# Nanobody design against a winged helix-turn-helix protein

The target is a winged helix-turn-helix domain-containing protein from Brevundimonas, possibly just one domain of it.

Target sequence: MASLPSNSSVVAAKEHLLSGNPLTRMEALVLFGCSNLPEVIFELKRDGYHVTKKNVAYAAAMARINQHAVLKPPANLPIREITFTEYRVSQ

Starting nanobody binder, numbered sequentially rather than by an antibody scheme: DVQLVESGGGLVQPGGSLRLSCAASESISNVYALAWYRQGPGEQRELVAVIFRSGRIRYADSVKGRFTISRDNAKNMVYLLMSNLRPEDTAVYYCNRGNRGPWGQGTQVTVSS

Structure prediction before any mutation:
């Protein structure tokens, strides 16, 4: 993949969401290099998309990341108790 | 808002080909995403293909290598070329801006021997 400018990370995160996929802040940062997922969500809402959200465990987001990467958290991290907001573009 | 109208569906034999069309009521040049979805009997609507304003394209695994999405901004058209059709491709096909209501009536594709 060619080097993307910084605003291309926002575009990639938007494209992921607009493909029907869920996204947490951890996934946005790790998979897309997008550190400001709330701004991406704000822009989608401004543009007329309905975005739903729910809390998901770190472990669930990690499992999705690990389809593409290798993330091994420290043993003392309570990955089943720590949660992230998961966003999804929906009807 | 942009209105999208699907057409081109029909009955086709397995292994056949069909091209679906999606006509937009206004310019699609700045629309973030244009996508085809399908819904089979008793099933949930699923994404088939999406083409983004960036030019990037994504396909569902079940159709990769058989279906091709394209857009013609000058004609305000989106197309889905379906090749090597299988009975499991039978569904109502919808064009949409990426899960953004309202949905059109769709166009029926039936693949039957």

All structures and outcomes here are computed, not measured in experiments.

## A33F

The binder's A33, in CDR1, rests against target L18. When A33F is introduced, the complex is predicted to be far weaker. No reliable binding pose emerges, perhaps because the ring needs more room than alanine's site offers.

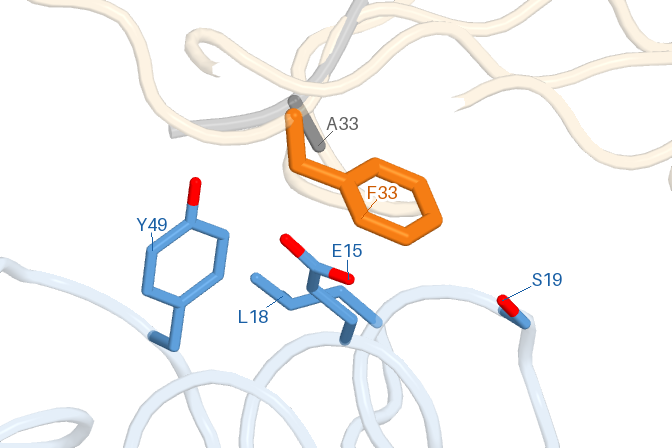
A33F laid onto the earlier design's pose near target E15, L18, S19 and Y49, with the old side chain gray, the new one orange and target residues blue. Here and below, any dashes link polar atoms that lie close in one sampled model; the description keeps to bonds found in a majority of the models.

## G55E and G101R

The binder's G55, in CDR2, has no lasting target contact, while G101, in CDR3, grazes target Q91. With G55E and G101R, the binder is a stronger predicted hit than the running best, and both changes are kept.

E55 still makes no consistent contact. R101 lies against target Q91 and hydrogen-bonds to its backbone, and binder R58 gains a hydrogen bond to target S19. The arginine's reach is a plausible explanation, but this variant cannot separate the two changes.

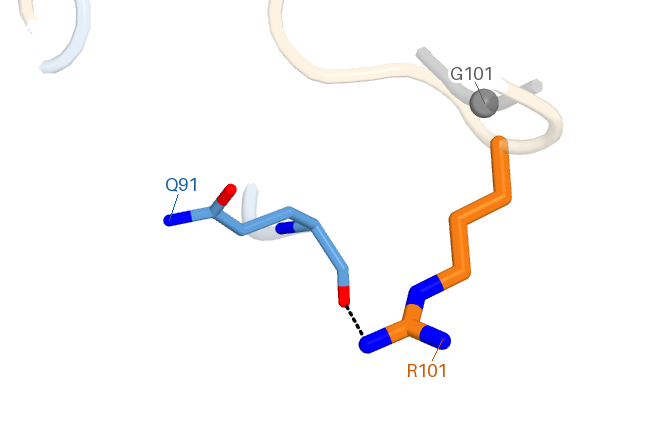
G101R beside target Q91.

## N99L

In CDR3, the binder's N99 touches target V89. The N99L variant is predicted to bind better and becomes the running best.

Leucine contacts both V89 and Q91 of the target. Binder Y32 also reaches target L44 and binder R101 reaches target H50, while binder A33 eases away from target L18. A nonpolar side chain probably suits the valine surface better than an amide does.

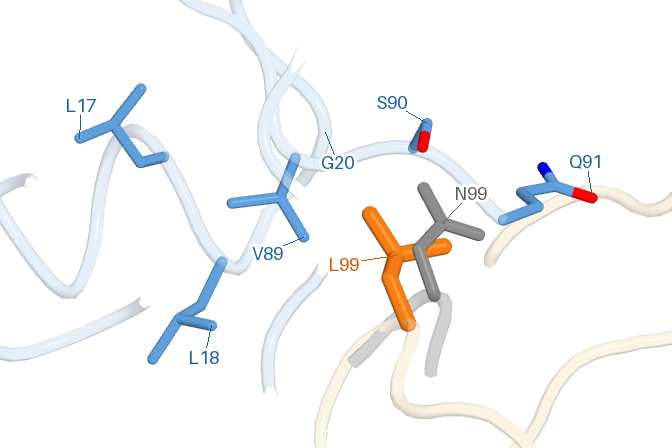
N99L with target L18, V89, S90 and Q91.

## F52N

The binder's F52, in CDR2, lies against target E15. For the F52N variant, predicted binding strength shrinks sharply.

Asparagine keeps that contact and adds a hydrogen bond to E15, and binder Y37 bonds to the backbone of target L18. However, binder Y32 loses target L44 and D47. The ring may help seat the neighboring CDR1 loop, a role that extra hydrogen bonds do not replace.

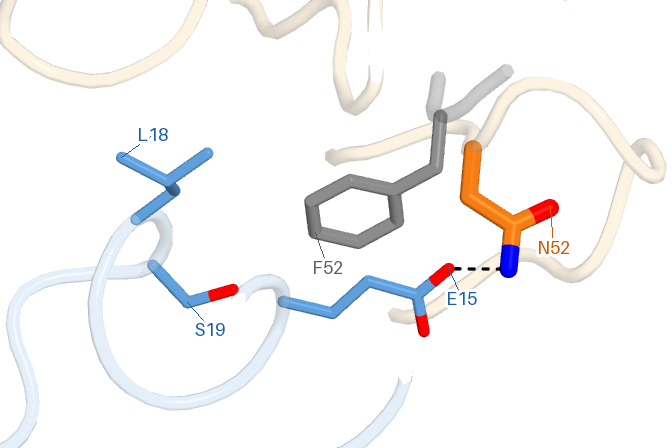
F52N with target E15, L18 and S19.

## G98R

The binder's G98, in CDR3, only brushes target L18, Y49 and V89. Per the model, binding after G98R moves far downward from the running best. No dependable pose is found. Arginine may not fit here, or the loop may need a backbone shape that glycine adopts more easily.

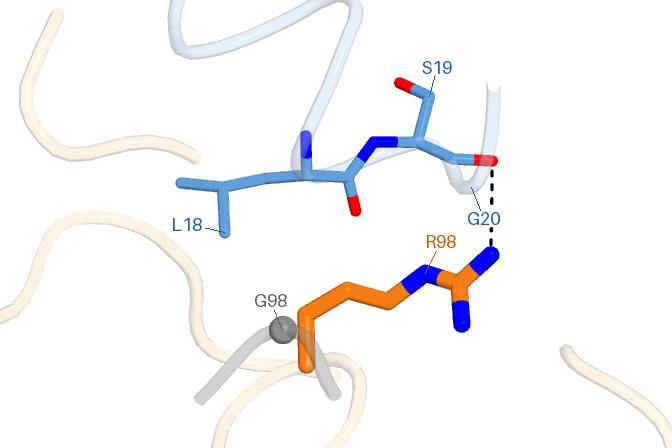
G98R with target L18, S19 and G20.

## F52K

This change again replaces the binder ring that touches target E15. When F52K is introduced, the modelled complex is much weaker.

Lysine touches E15 but forms no salt bridge. Binder Y32 shifts toward target V11 and E15, losing L44 and its hydrogen bonds to K14 and D47. As with asparagine, removing the ring seems to unsettle CDR1.

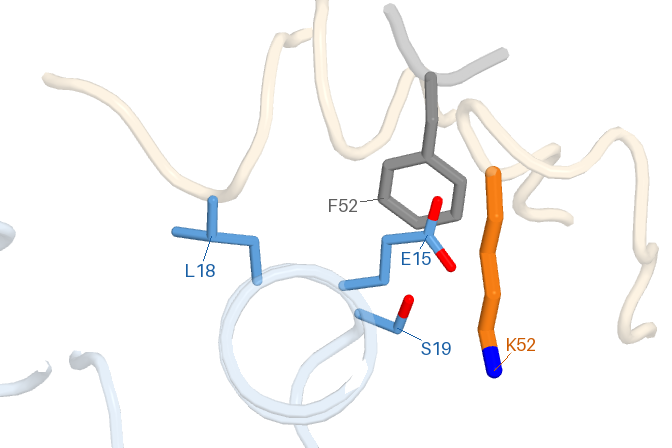
F52K with target E15, L18 and S19.

## S54H

The binder's S54, in CDR2, hydrogen-bonds to target E15. With S54H, the binder is a far weaker predicted hit than the running best.

Histidine gives up that bond and touches target P5 instead. Binder Y32 again loses target L44 and its bonds to K14 and D47. A small hydroxyl probably meets the glutamate at a distance that a ring cannot match.

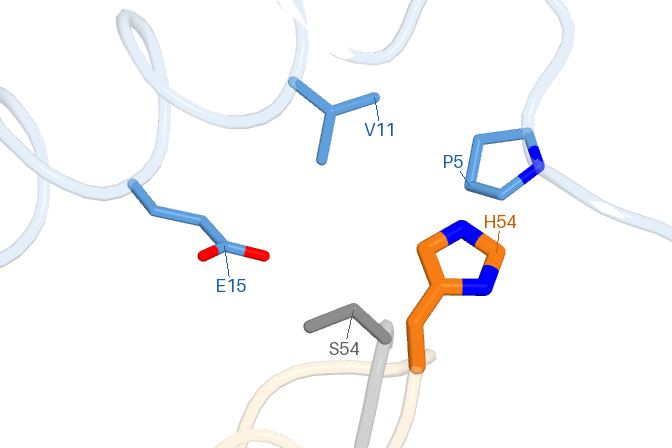
S54H with target P5, V11 and E15.

## Y32K

In CDR1, the binder's Y32 hydrogen-bonds to target K14 and D47 and sits against L18, L44, D47 and Y49. The Y32K variant is predicted to bind far worse.

Lysine only skims target K14 and D47, and binder R101 loses target H50. A charged tip likely fits poorly on this partly nonpolar patch, particularly beside the target's own lysine.

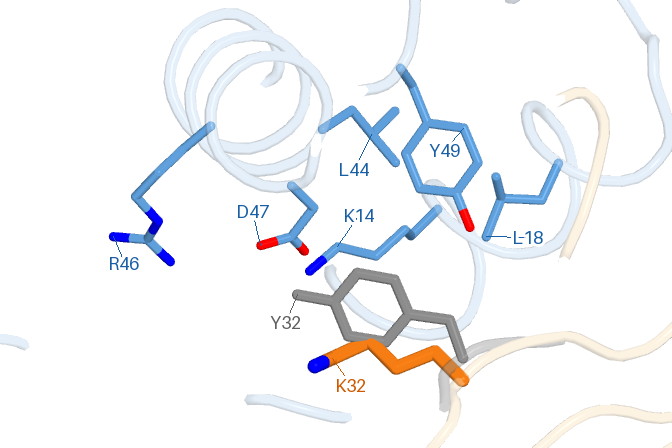
Y32K with target K14, L18, L44, D47 and Y49.

## L99Y

The binder's L99 contacts target V89 and Q91. For the L99Y variant, computed binding strength shrinks.

Tyrosine keeps V89 but trades Q91 for target S19 and G20. Binder Y32 loses target L44 and its bond to K14, and binder R101 loses target H50. Leucine appears to supply nonpolar surface without the bulk that disturbs other contacts.

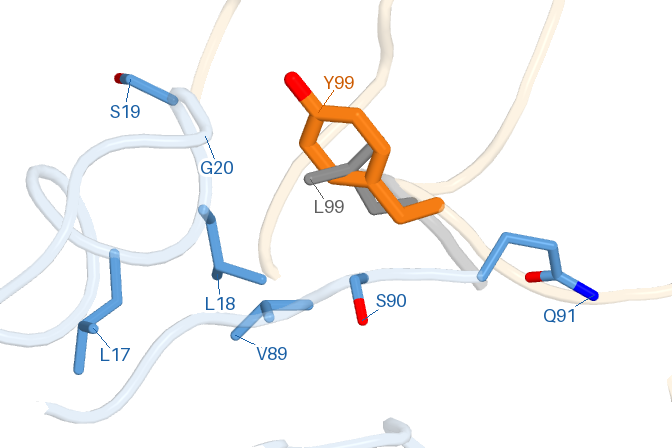
L99Y with target S19, G20, V89 and Q91.

## Y32M

This change removes both the ring and the hydroxyl with which binder Y32 engages target K14, D47 and nearby residues. Per the model, binding after Y32M moves neither clearly up nor down, so the running best stays.

Methionine settles along target V11, K14, E15 and L18. Binder A33 regains target L18, while binder R101 loses target H50. Nonpolar contact along this helix apparently offsets the lost hydrogen bonds.

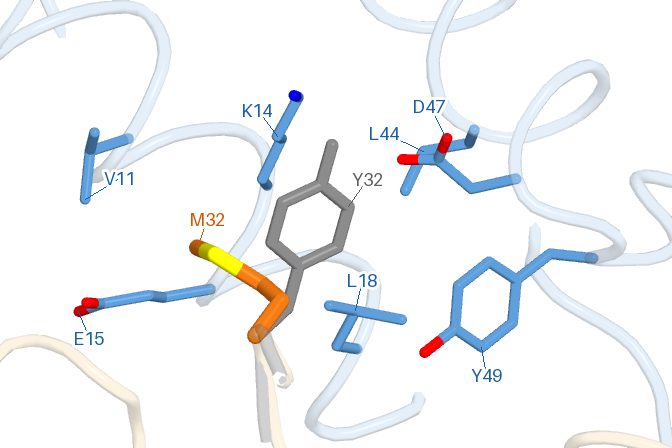
Y32M with target V11, K14, E15, L18 and D47.

## F52R

Here arginine replaces the binder's F52, which rests on target E15. When F52R is introduced, the complex is expected to be far weaker, and no convincing pose is obtained. Three polar replacements have now fared poorly, suggesting that this position needs a nonpolar face even though its partner is acidic.

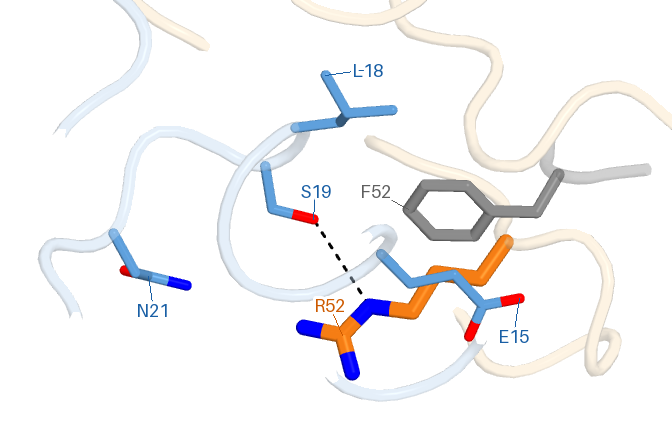
F52R with target E15, L18, S19 and N21.

## A33K

In the running best, binder A33 makes only slight contact with target L18. With A33K, the binder is a much weaker predicted hit.

Lysine lies against L18 and hydrogen-bonds to its backbone, but the whole pose shifts. Binder F52 and L99 pick up contacts, while binder Y32 loses target L18, L44 and its bond to D47. Together with A33F, this suggests there is little room here.

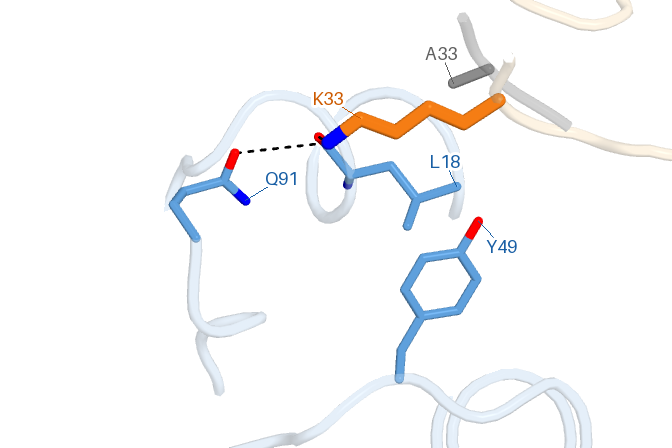
A33K with target L18, Y49 and Q91.

## R58Y

The binder's R58, in CDR2, only grazes target S19 and N21 in the running best. The R58Y variant is predicted to bind worse. Tyrosine likewise grazes S19, so the contacts do little to explain the drop.

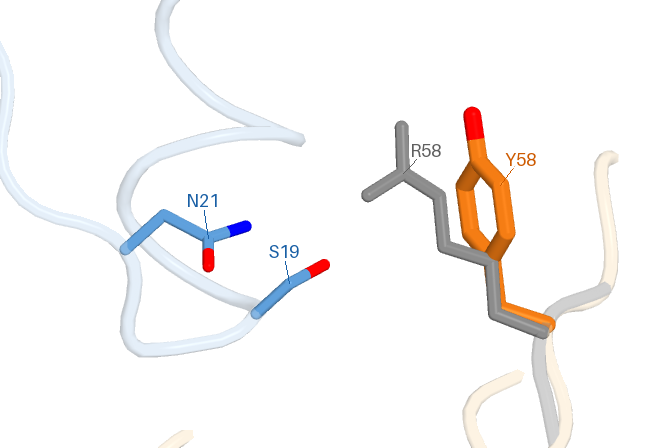
R58Y with target S19 and N21.

## Y32F

This change removes only the hydroxyl of binder Y32, the residue that hydrogen-bonds to target K14 and D47. For the Y32F variant, predicted binding strength grows, and it becomes the running best.

Like methionine, phenylalanine lies along target V11, K14, E15 and L18. Binder R58 also closes onto target S19. The hydrogen bonds thus seem dispensable when a nonpolar group covers the helix, and a rigid ring may do this better than a flexible chain.

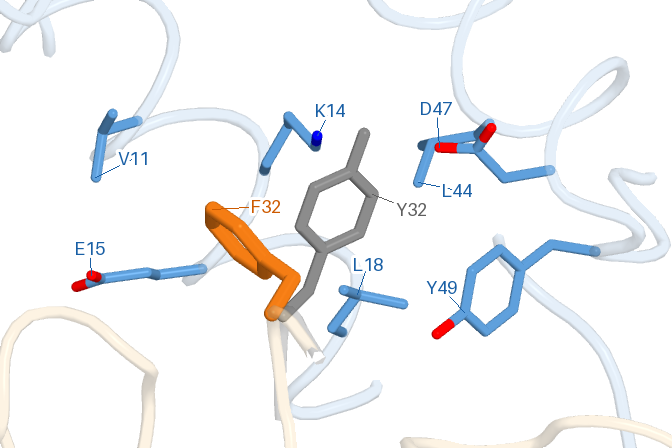
Y32F with target V11, K14, E15, L18 and D47.

## R56K and R97A

The binder's R56, in CDR2, forms a salt bridge with target E15, and R97, in CDR3, makes a backbone hydrogen bond to target Y49. Per the model, binding after R56K and R97A moves far downward from the running best.

Both interactions survive. Binder R101 loses its close contact with target Q91, and binder F52 gains target L18. These shifts hardly explain so large a drop, and neither change can be blamed alone.

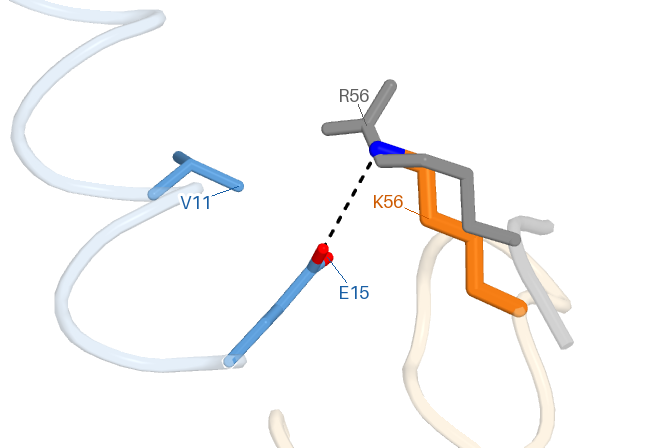
R56K with target V11 and E15.

## R101S

The binder's R101 lies against target H50 and Q91 and hydrogen-bonds to the Q91 backbone. When R101S is introduced, the modelled complex is weaker.

Serine makes no lasting contact, and binder R45 also loses its backbone bond to target Q91, although binder F52 gains target L18 and binder L99 gains target S90. Serine is probably too short to hold this end of the target. The result supports a role for R101 in the earlier paired change, while the effect of E55 remains unknown.

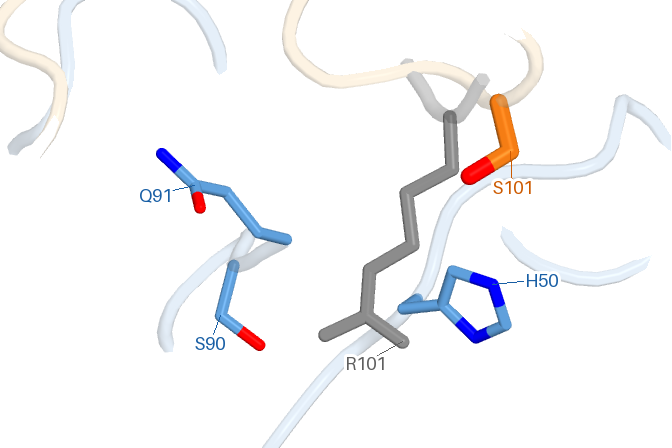
R101S with target H50, S90 and Q91.

## The overall best design

The best design carries Y32F, G55E, N99L and G101R. It is predicted to bind far better than the start, with moderate confidence in the modelled interface.

Final sequence: DVQLVESGGGLVQPGGSLRLSCAASESISNVFALAWYRQGPGEQRELVAVIFRSERIRYADSVKGRFTISRDNAKNMVYLLMSNLRPEDTAVYYCNRGLRRPWGQGTQVTVSS

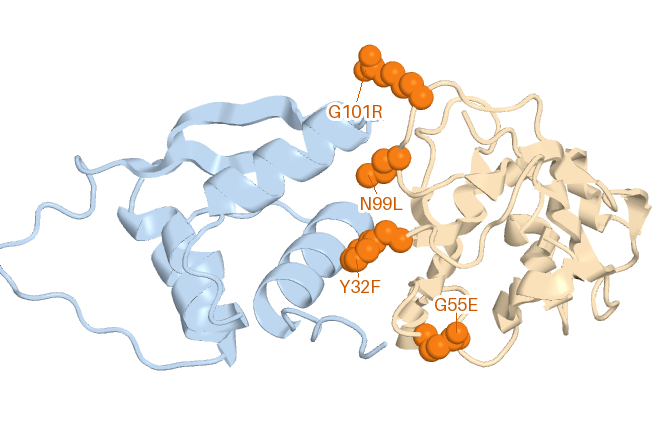
The whole final complex, with the target pale blue, the binder pale orange and side chains that differ from the start as orange spheres.

## What this target wants from a binder

Along the target helix from V11 to S19, the predictions favor a nonpolar side chain at binder position 32, ideally phenylalanine, and the ring of F52. Binder S54 and R56 supply polar partners for target E15, and arginine is preferred to tyrosine at binder position 58, beside target S19.

Around target V89 and Q91, they favor leucine at binder position 99 and the long arginine at 101, which also reaches target H50. Binder R97 and R100 bond to target Y49 and D47, and framework R45, L47 and W103 add contacts, though none of these was tested alone.

The predictions argue against large side chains at binder positions 33, 54 and 98, polar replacements at 52, lysine at 32, tyrosine at 99, and making R56K and R97A together. A new hydrogen bond or a nearby opposite charge is not enough when the change disturbs how the loops sit on the target.